The target is 2-oxoacid:ferredoxin oxidoreductase subunit gamma.

Target sequence: MREIQFAGFGGQGIVLASYILGYAITVCEKRNSSMTQSYGPEARGGASASGVVISENPDELVDYPKVTNPDVLVCMSKEAYSVYVKKIKENGMLIYDEDLVEIYDLPENIKTYPIPATRLAEKEVGNKLTANVIMLGALCELTKIVSPDSLKKAISETVKKDYIDLNLKAFEVGINYAKQFKK

Starting nanobody, numbered sequentially along the chain: QVQLVESGGGSVQAGGSLRLSCAASGSNFEDTLYAWFRQAPGKGREGVAVIRFRGKDADAVKGRFTISQDNAKNTLYLQMNSLKPEDTAMYYCAASTGGFRFRSLLSESEYNYWGQGTQVTVSS

Computed backbone of the complex, before any changes:
């Protein structure tokens, strides 16, 4: 079972990023995924979170498992960092918007990937609200958990029609930026 | 806590149109998964359309019904065109807040908040 958690501030498109990812895995690739809410709407340092749990065993989805120790944390705010960074699984991965998040007190053996998603959204895509999809592109490239083609299809089928081309561009920007990180 | 109130039901002749509304109250309107369901007399409740997931509409309503949302008003809509007598049912708005499985988006088991319903009657 793989646990991917998006976390940030309200209005950063955390839930939409999770919708796109889960749709790509289940509907486009015919695998098993569920979406979970790991943090309620109440402000706890202002953090918001949404997760995708990926399972190759259908029986593991009966109880809608909560993301408890993410394999990958995609972090878009300092508030989300303070709440979720210690929950990352040992040897897990942190992908973060370096324009909004400074890392500190990082658990040992966590791989970190700084993405200037806010700058890239503004300067290369032309819309600040696409930073979430830039992060999704980086996730796709860094983890290979789902194909780029499946995520492009999911964007086309889940995002509002007027914003599909914009978000496809943001996705490619995120993929291309993440290629600089060699495994 | 989510509360859902449907409106806009009524009687219409076949071929006609209706627009259903669902007023949602509670937090996180933009982030909550919403769907419309319907229940015809003597039948189970069946999913009709799910917000955000184009192409997941029920086969019986494809191309005729359009789900949408107005974030400023915290309101969902179901635009129902080319209505048929088979569309006669109680229509329900539903919300999911605890999580869901992507393979079963039209299953009532994925939704934990429900409105009281609004009756749609289509005469020949």
């Amino acid at each position: 079972m793989r646990e991917i958690q998006f976390a940030g501030f309200g209005g950063q498109g955390i839930v939409l990023a999770s919708y796109i990812l889960g749709y790509a895995i289940t509907v486009c690739e015919k695998r098993n995924s569920s979406m979970t809410q790991s943090y309620g709407p109440e402000a706890r340092g202002g953090a918001s979170a949404s997760g995708v749990v990926i399972s190759e065993n259908p029986d593991e989805l009966v109880d809608y498992p909560k993301v408890t120790n993410p394999d990958v944390l995609v972090c878009m705010s300092k508030e989300a960092y303070s709440v979720y960074v210690k929950k990352i699984k040992e040897n897990g991965m942190l992908i973060y918007d370096e324009d909004l998040v400074e890392i500190y007190d990082l658990p040992e053996n966590i791989k970190t990937y700084p993405i200037p998603a806010t700058r890239l959204a503004e300067k290369e895509v032309g819309n600040k609200l696409t930073a979430n999809v830039i992060m999704l592109g980086a996730l796709c490239e860094l983890t290979k958990i789902v194909s780029p083609d499946s995520l492009k299809k999911a964007i086309s089928e889940t995002v509002k029609k007027d914003y599909i081309d914009l978000n496809l561009k943001a996705f490619e920007v995120g993929i291309n930026y993440a290629k600089q990180f060699k495994k | 806590q989510v509360q859902l109130v449907e409106s806009g039901g009524g009687s219409v002749q076949a071929g006609g149109s209706l627009r259903l509304s669902c007023a949602a109250s509670g937090s996180n309107f933009e982030d909550t998964l919403y769907a419309w369901f319907r229940q015809a007399p003597g039948k189970g409740r069946e999913g009709v359309a799910v917000i955000r997931f184009r192409g997941k509409d029920a086969d019986a309503v494809k191309g005729r019904f359009t789900i949408s949302q107005d974030n400023a008003k915290n309101t969902l809509y179901l635009q129902m065109n080319s209505l048929k007598p088979e569309d006669t049912a109680m229509y329900y708005c539903a919300a999911s807040t605890g999580g869901f499985r992507f393979r079963s988006l039209l299953s009532e088991s994925e939704y934990n908040y429900w409105g009281q319903g609004t009756q749609v009657t289509v005469s020949s």

None of these binders was made or assayed, so every structure and outcome is a prediction.

The first variant, F100Y, scored far below the starting nanobody, which served as the parent sequence. In the binder's CDR3, F100 had rested against target Y19 and M35 and shared a backbone hydrogen bond with M35. With tyrosine there, the binder could not be placed reliably. The site may lack room, or a polar partner, for the added hydroxyl.

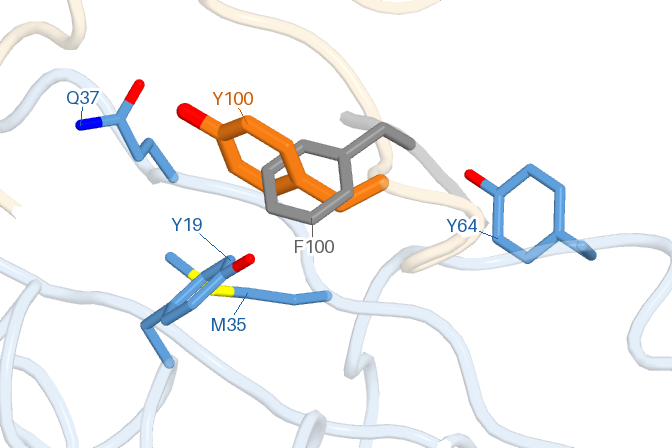
F100Y near Y19, M35, Q37 and Y64, with the old side chain in gray, the new one in orange and target residues in blue. Each close-up shows one of several predicted models, with close polar atoms joined by dashes; some don't hold up in repeat predictions, and the text doesn't count them.

R54T+T97V scored above the parent sequence. In CDR2, R54 had lain against target E157 and hydrogen-bonded to the backbone of S156, E157 and V159, whereas threonine bonded only to that of E157. Binder F53 traded target Y19 for V27, and the backbone of binder G55 gained a bond to target Y23. Position 97 in CDR3 made no lasting contact with either side chain. The visible changes lay in CDR2, but neither mutation was tried alone, so the credit could not be assigned. Both were carried forward.

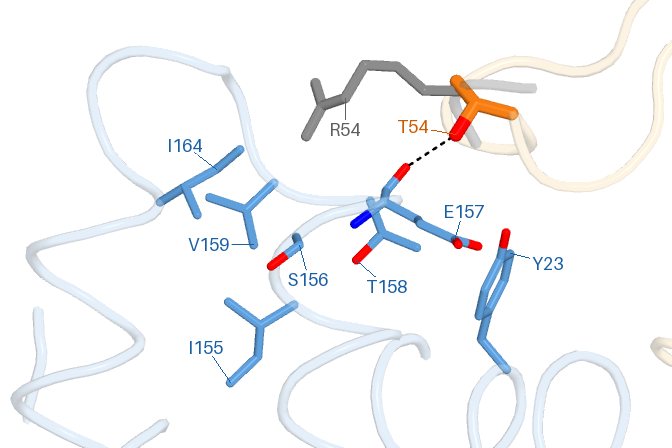
R54T beside target Y23 and the stretch from I155 to V159.

F100G was expected to hurt badly, and it was dropped. Glycine removed the ring that had covered target Y19 and M35, and no dependable binding mode emerged. Although glycine can still make backbone hydrogen bonds, the one to M35 probably needed nonpolar contact around it. Together with the tyrosine result, this suggested a site closely fitted to phenylalanine.

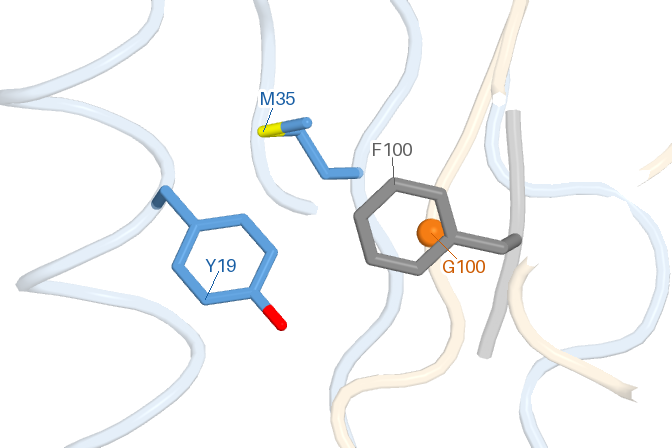
F100G with target Y19 and M35.

With N28D+G99D, the binder scored far below the parent sequence. N28 in CDR1 had no persistent contact, and G99 in CDR3 only grazed target M35 and T36. The variant could not be positioned with confidence. A carboxylate pressed against the target's strand might be costly to strip of water, but either aspartate could have been responsible, and neither was kept.

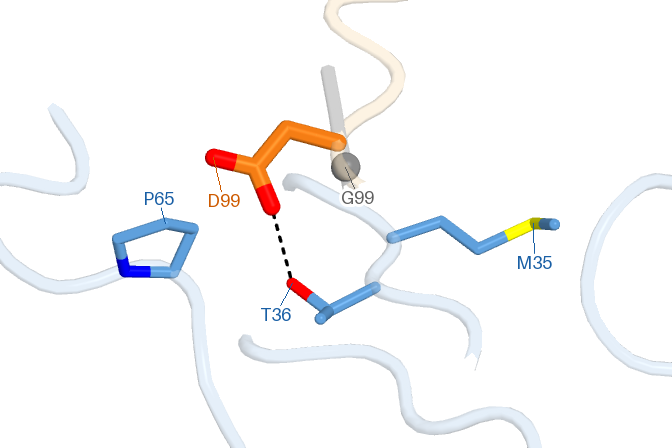
G99D near target M35, T36 and P65.

G99S was expected to help, and it joined the parent sequence. Where glycine had only brushed the surface, serine hydrogen-bonded to target T36 and sat against T36 and P65. Its neighbor, binder G98, gained a backbone-to-backbone bond with target Q37. A small, uncharged hydroxyl seemed well suited to this gap, finding a partner while letting CDR3 pair more extensively with the target's strand.

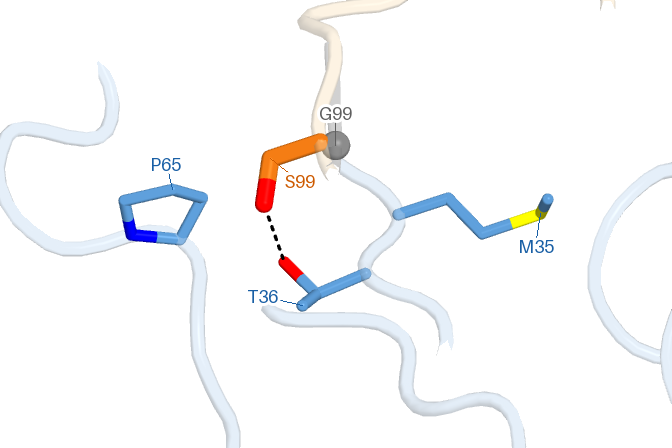
G99S alongside target M35, T36 and P65.

F102P fell far below the parent sequence. This CDR3 phenylalanine had nestled between a target helix (Y19, G22, Y23, T26) and a strand (S33, S34, M35), with a backbone hydrogen bond to S33. The proline variant yielded no trustworthy complex. Proline lacks both the aromatic ring and the backbone NH, and it restricts the shape of a loop, so any of these could have contributed.

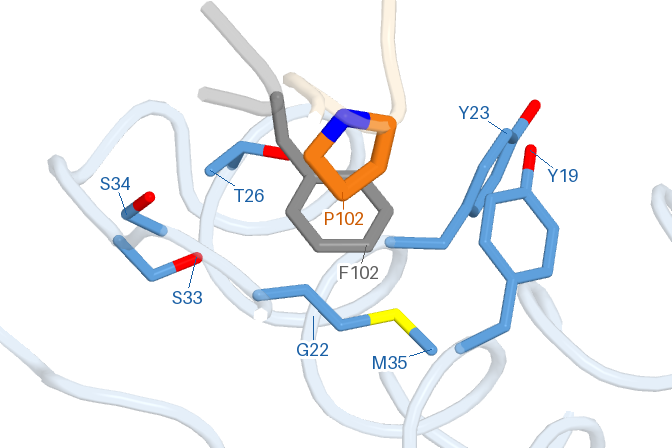
F102P among target Y19, G22, Y23, T26 and S33 to M35.

R52L scored far above the parent sequence and was carried forward. In CDR2, arginine had touched target Y19 and T158 and bonded to Y19 through its own backbone; leucine kept only the packing against Y19. Around it, binder F53 left target Y23 for V15 and L16, and binder T54 gained a hydrogen bond to the backbone of target T158. Binder L33 lost touch with target Y19, and binder R101 lost a bond to the backbone of target V62.

The gain therefore did not come from more contacts at position 52. More likely, replacing a long, charged side chain with a compact hydrophobic one let CDR2 settle onto the nonpolar part of the helix.

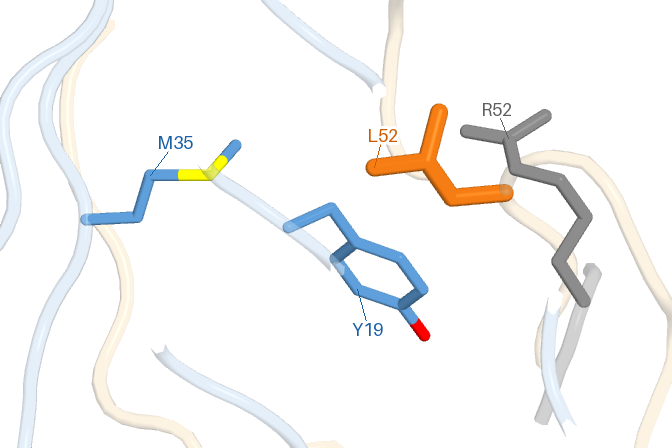
R52L with target Y19 and M35, the old binder laid onto the new pose.

D31H was expected to hurt severely and was not retained. Like aspartate, histidine at this CDR1 position touched target V15 and bonded through its backbone to Q37, and it also reached Y39. However, the binder shifted. Its L33 regained target Y19 and its K56 made new backbone-directed bonds to target S156 and T158, but its F53 lost V15, L16 and Y19. The larger ring may have levered the binder away from a hydrophobic patch worth more than the new contacts.

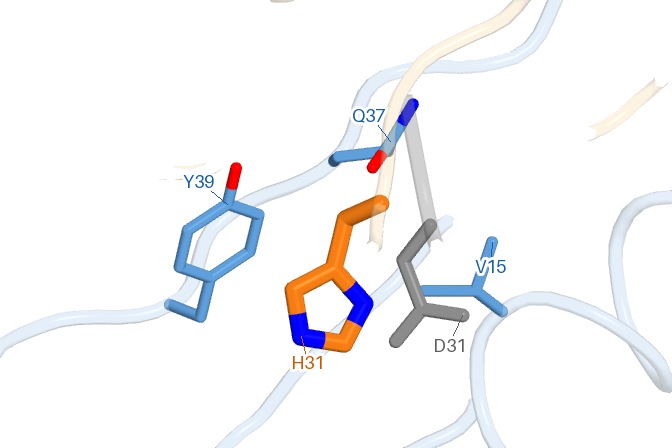
D31H next to target V15, Q37 and Y39.

D31S scored about level with the parent sequence, so aspartate stayed. Serine preserved both the contact with target V15 and the bond from the binder's backbone to target Q37. The negative charge thus appeared dispensable. Read alongside histidine, this suggested that small size was what counted here.

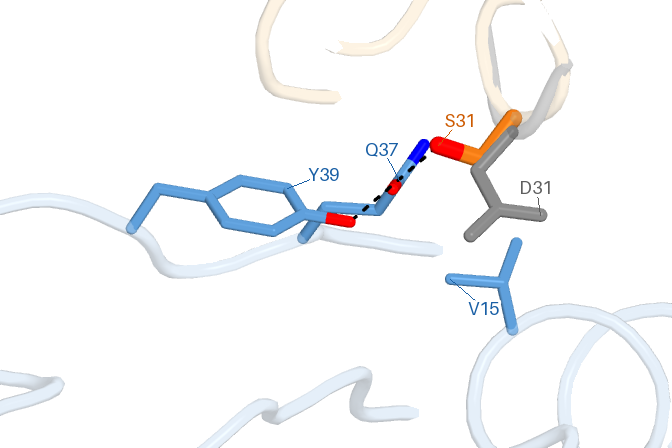
D31S with target V15, Q37 and Y39.

R101L was expected neither to help nor to hurt, and it was left out. This CDR3 arginine had only skimmed target S33 and S34, while leucine lay against S34 and V62. The added nonpolar contact brought no clear benefit, perhaps because position 101, although between two important phenylalanines, was not well enclosed by the target.

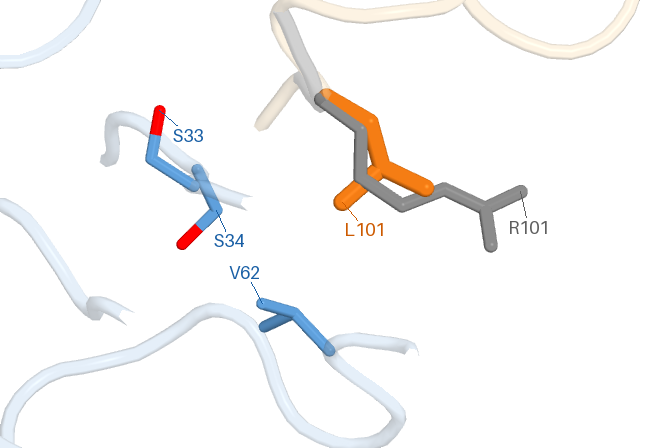
R101L near target S33, S34 and V62.

The variant T54W scored far below the parent sequence. Threonine had hydrogen-bonded to the backbone of target E157 and T158 and touched T158 and V159. Tryptophan spread over target Y23, E157 and T158 and kept the bond to E157, but gave up the bond to T158 and the contact with V159. Binder K56 also lost its bond to the E157 backbone. A broad, rigid ring probably fitted poorly where CDR2 met the end of this helix.

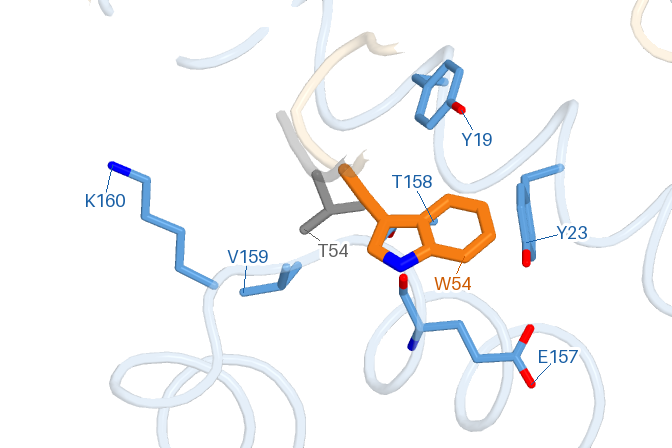
T54W with target Y19, Y23 and E157 to K160.

R103Y scored much the same as the parent sequence and was not adopted. In CDR3, arginine had touched and hydrogen-bonded to target N32. Tyrosine kept the touch, reached target L61 and bonded to the backbone of V62 instead. Binder R101 also gained bonds to the backbone of target V62 and D63, plus contact with P65. The contacts did not explain why these additions brought no gain.

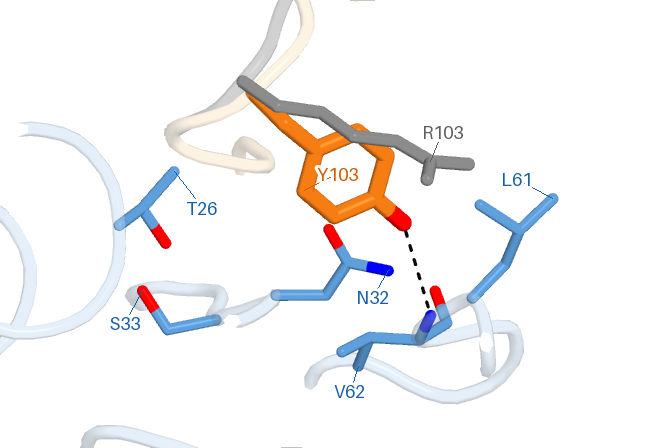
R103Y beside target N32, L61 and V62.

Together, S99F+F102Y were expected to hurt greatly, and both were discarded. Phenylalanine at 99 touched target S34 and P65 but lost serine's hydrogen bond and contact with T36. Tyrosine at 102 kept the old ring's neighbors and bonded to the backbone of target S18 and Y19, yet the backbone pairing with S33 disappeared. Bulk at 99 or the hydroxyl at 102 could have disturbed the fit of CDR3 along the strand; the variant could not distinguish between them.

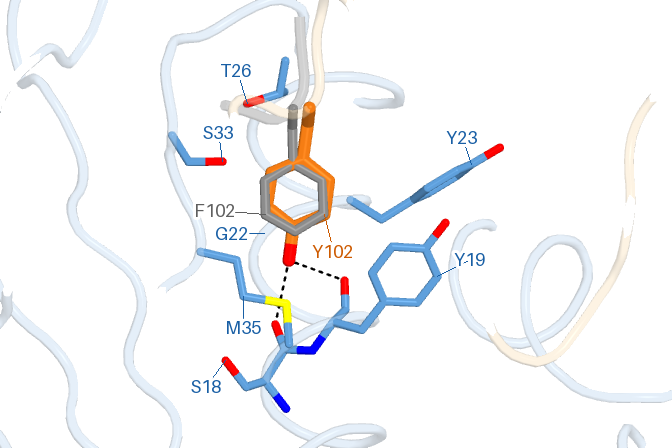
F102Y among target S18, Y19, G22, Y23, T26, S33 and M35.

F102A also scored far below the parent sequence. Of the helix and strand residues that phenylalanine had contacted, alanine reached only target Y23, and the backbone bond to S33 was gone. Binder R101 and R103 picked up target S34 and T26 respectively, while binder T54 lost its bond to E157 and its packing against T158. Since alanine has the NH that proline lacks, this result pointed to the ring itself as an anchor, possibly one that steadied CDR2 as well.

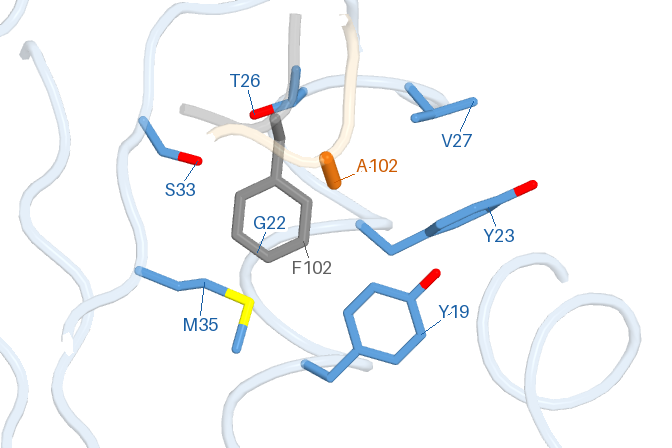
F102A with target Y19, G22, Y23, T26, S33 and M35.

F53I was expected to hurt substantially and was set aside. Phenylalanine in CDR2 had spanned target V15, L16 and Y19, but isoleucine reached only L16. Binder L52 picked up V15, while binder T54 and K56 both lost their bonds to the backbone of target E157. Hydrophobicity alone was apparently insufficient: a shorter, branched side chain could not cover the patch as the flat ring had.

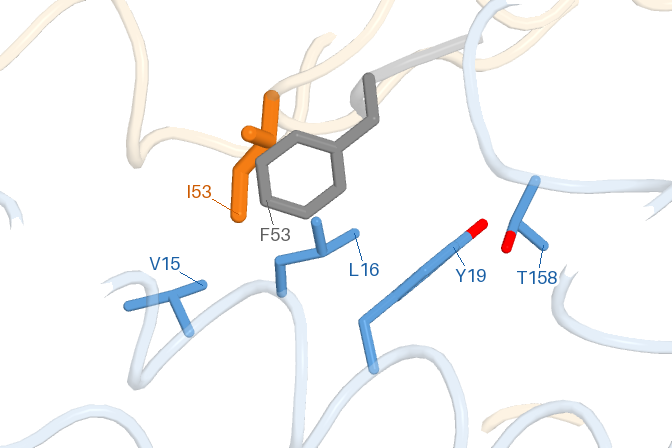
F53I against target V15, L16, Y19 and T158.

T54K scored on a par with the parent sequence, which kept its threonine. Lysine hydrogen-bonded to the backbone of target S156 in place of E157 and T158, and lay along E157 and T158. Binder K56 lost its bond to E157, as it had with tryptophan at 54, so that loss alone was unlikely to explain tryptophan's poor showing. A slender, flexible side chain could apparently find another backbone partner without the crowding caused by a large ring.

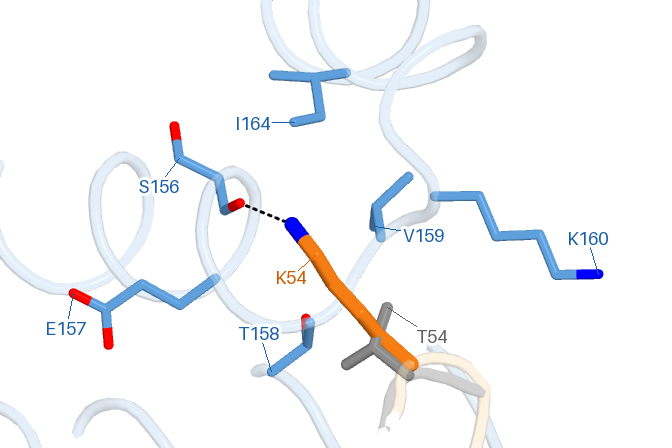
T54K beside the target stretch from S156 to K160.

K56R was expected to make little difference, and lysine remained. Both side chains at this CDR2 position rested on target Y23, but arginine lacked the hydrogen bond to the E157 backbone. Elsewhere, binder R101 gained a bond to the backbone of target V62. Either long, basic side chain seemed adequate against the tyrosine ring, and the bond to E157 again looked expendable.

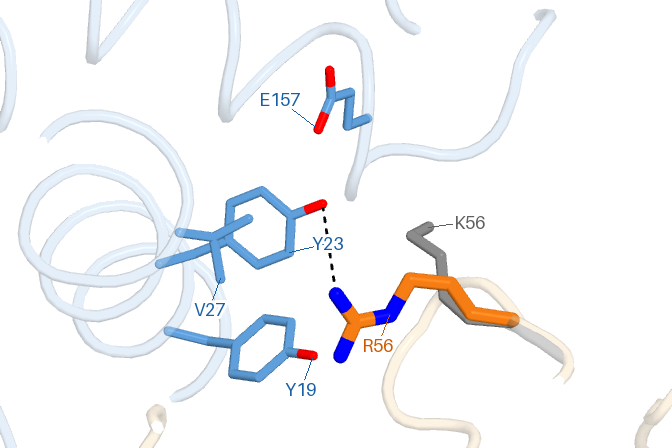
K56R near target Y19, Y23, V27 and E157.

The best design carried R52L+R54T+T97V+G99S. It scored far above the starting nanobody, and its interface was predicted with confidence.

Final sequence: QVQLVESGGGSVQAGGSLRLSCAASGSNFEDTLYAWFRQAPGKGREGVAVILFTGKDADAVKGRFTISQDNAKNTLYLQMNSLKPEDTAMYYCAASVGSFRFRSLLSESEYNYWGQGTQVTVSS

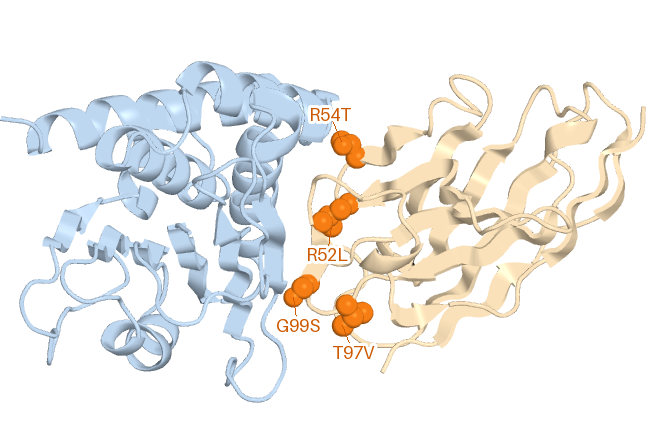
The whole final complex, with the target in pale blue, the binder in pale orange and the side chains that differ from the start as orange spheres.

For this target, the predictions favored an interface built on three binder phenylalanines around target Y19. F53 covered V15, L16 and Y19, F100 lay on Y19 and M35, and F102 fitted between the helix and the strand. Every variant that replaced one of them scored far lower, although F102Y was tried only with a second mutation. Beside them, the predictions strongly preferred a compact hydrophobic leucine to arginine at 52.

The favored polar contacts mostly involved backbone. Binder G98, F100 and F102 paired with target Q37, M35 and S33, and a small serine at 99 added a bond to T36. Position 54 suited threonine or lysine, each able to bond to the target backbone between S156 and T158, while position 31 suited a small residue such as aspartate or serine. Positions 56, 101 and 103 tolerated the replacements tried, with no predicted gain.

The predictions argued against shrinking the three rings, adding a hydroxyl at 100, or placing histidine at 31 or tryptophan at 54. Aspartate and phenylalanine at 99 were also suspect, though each appeared only in a double mutant.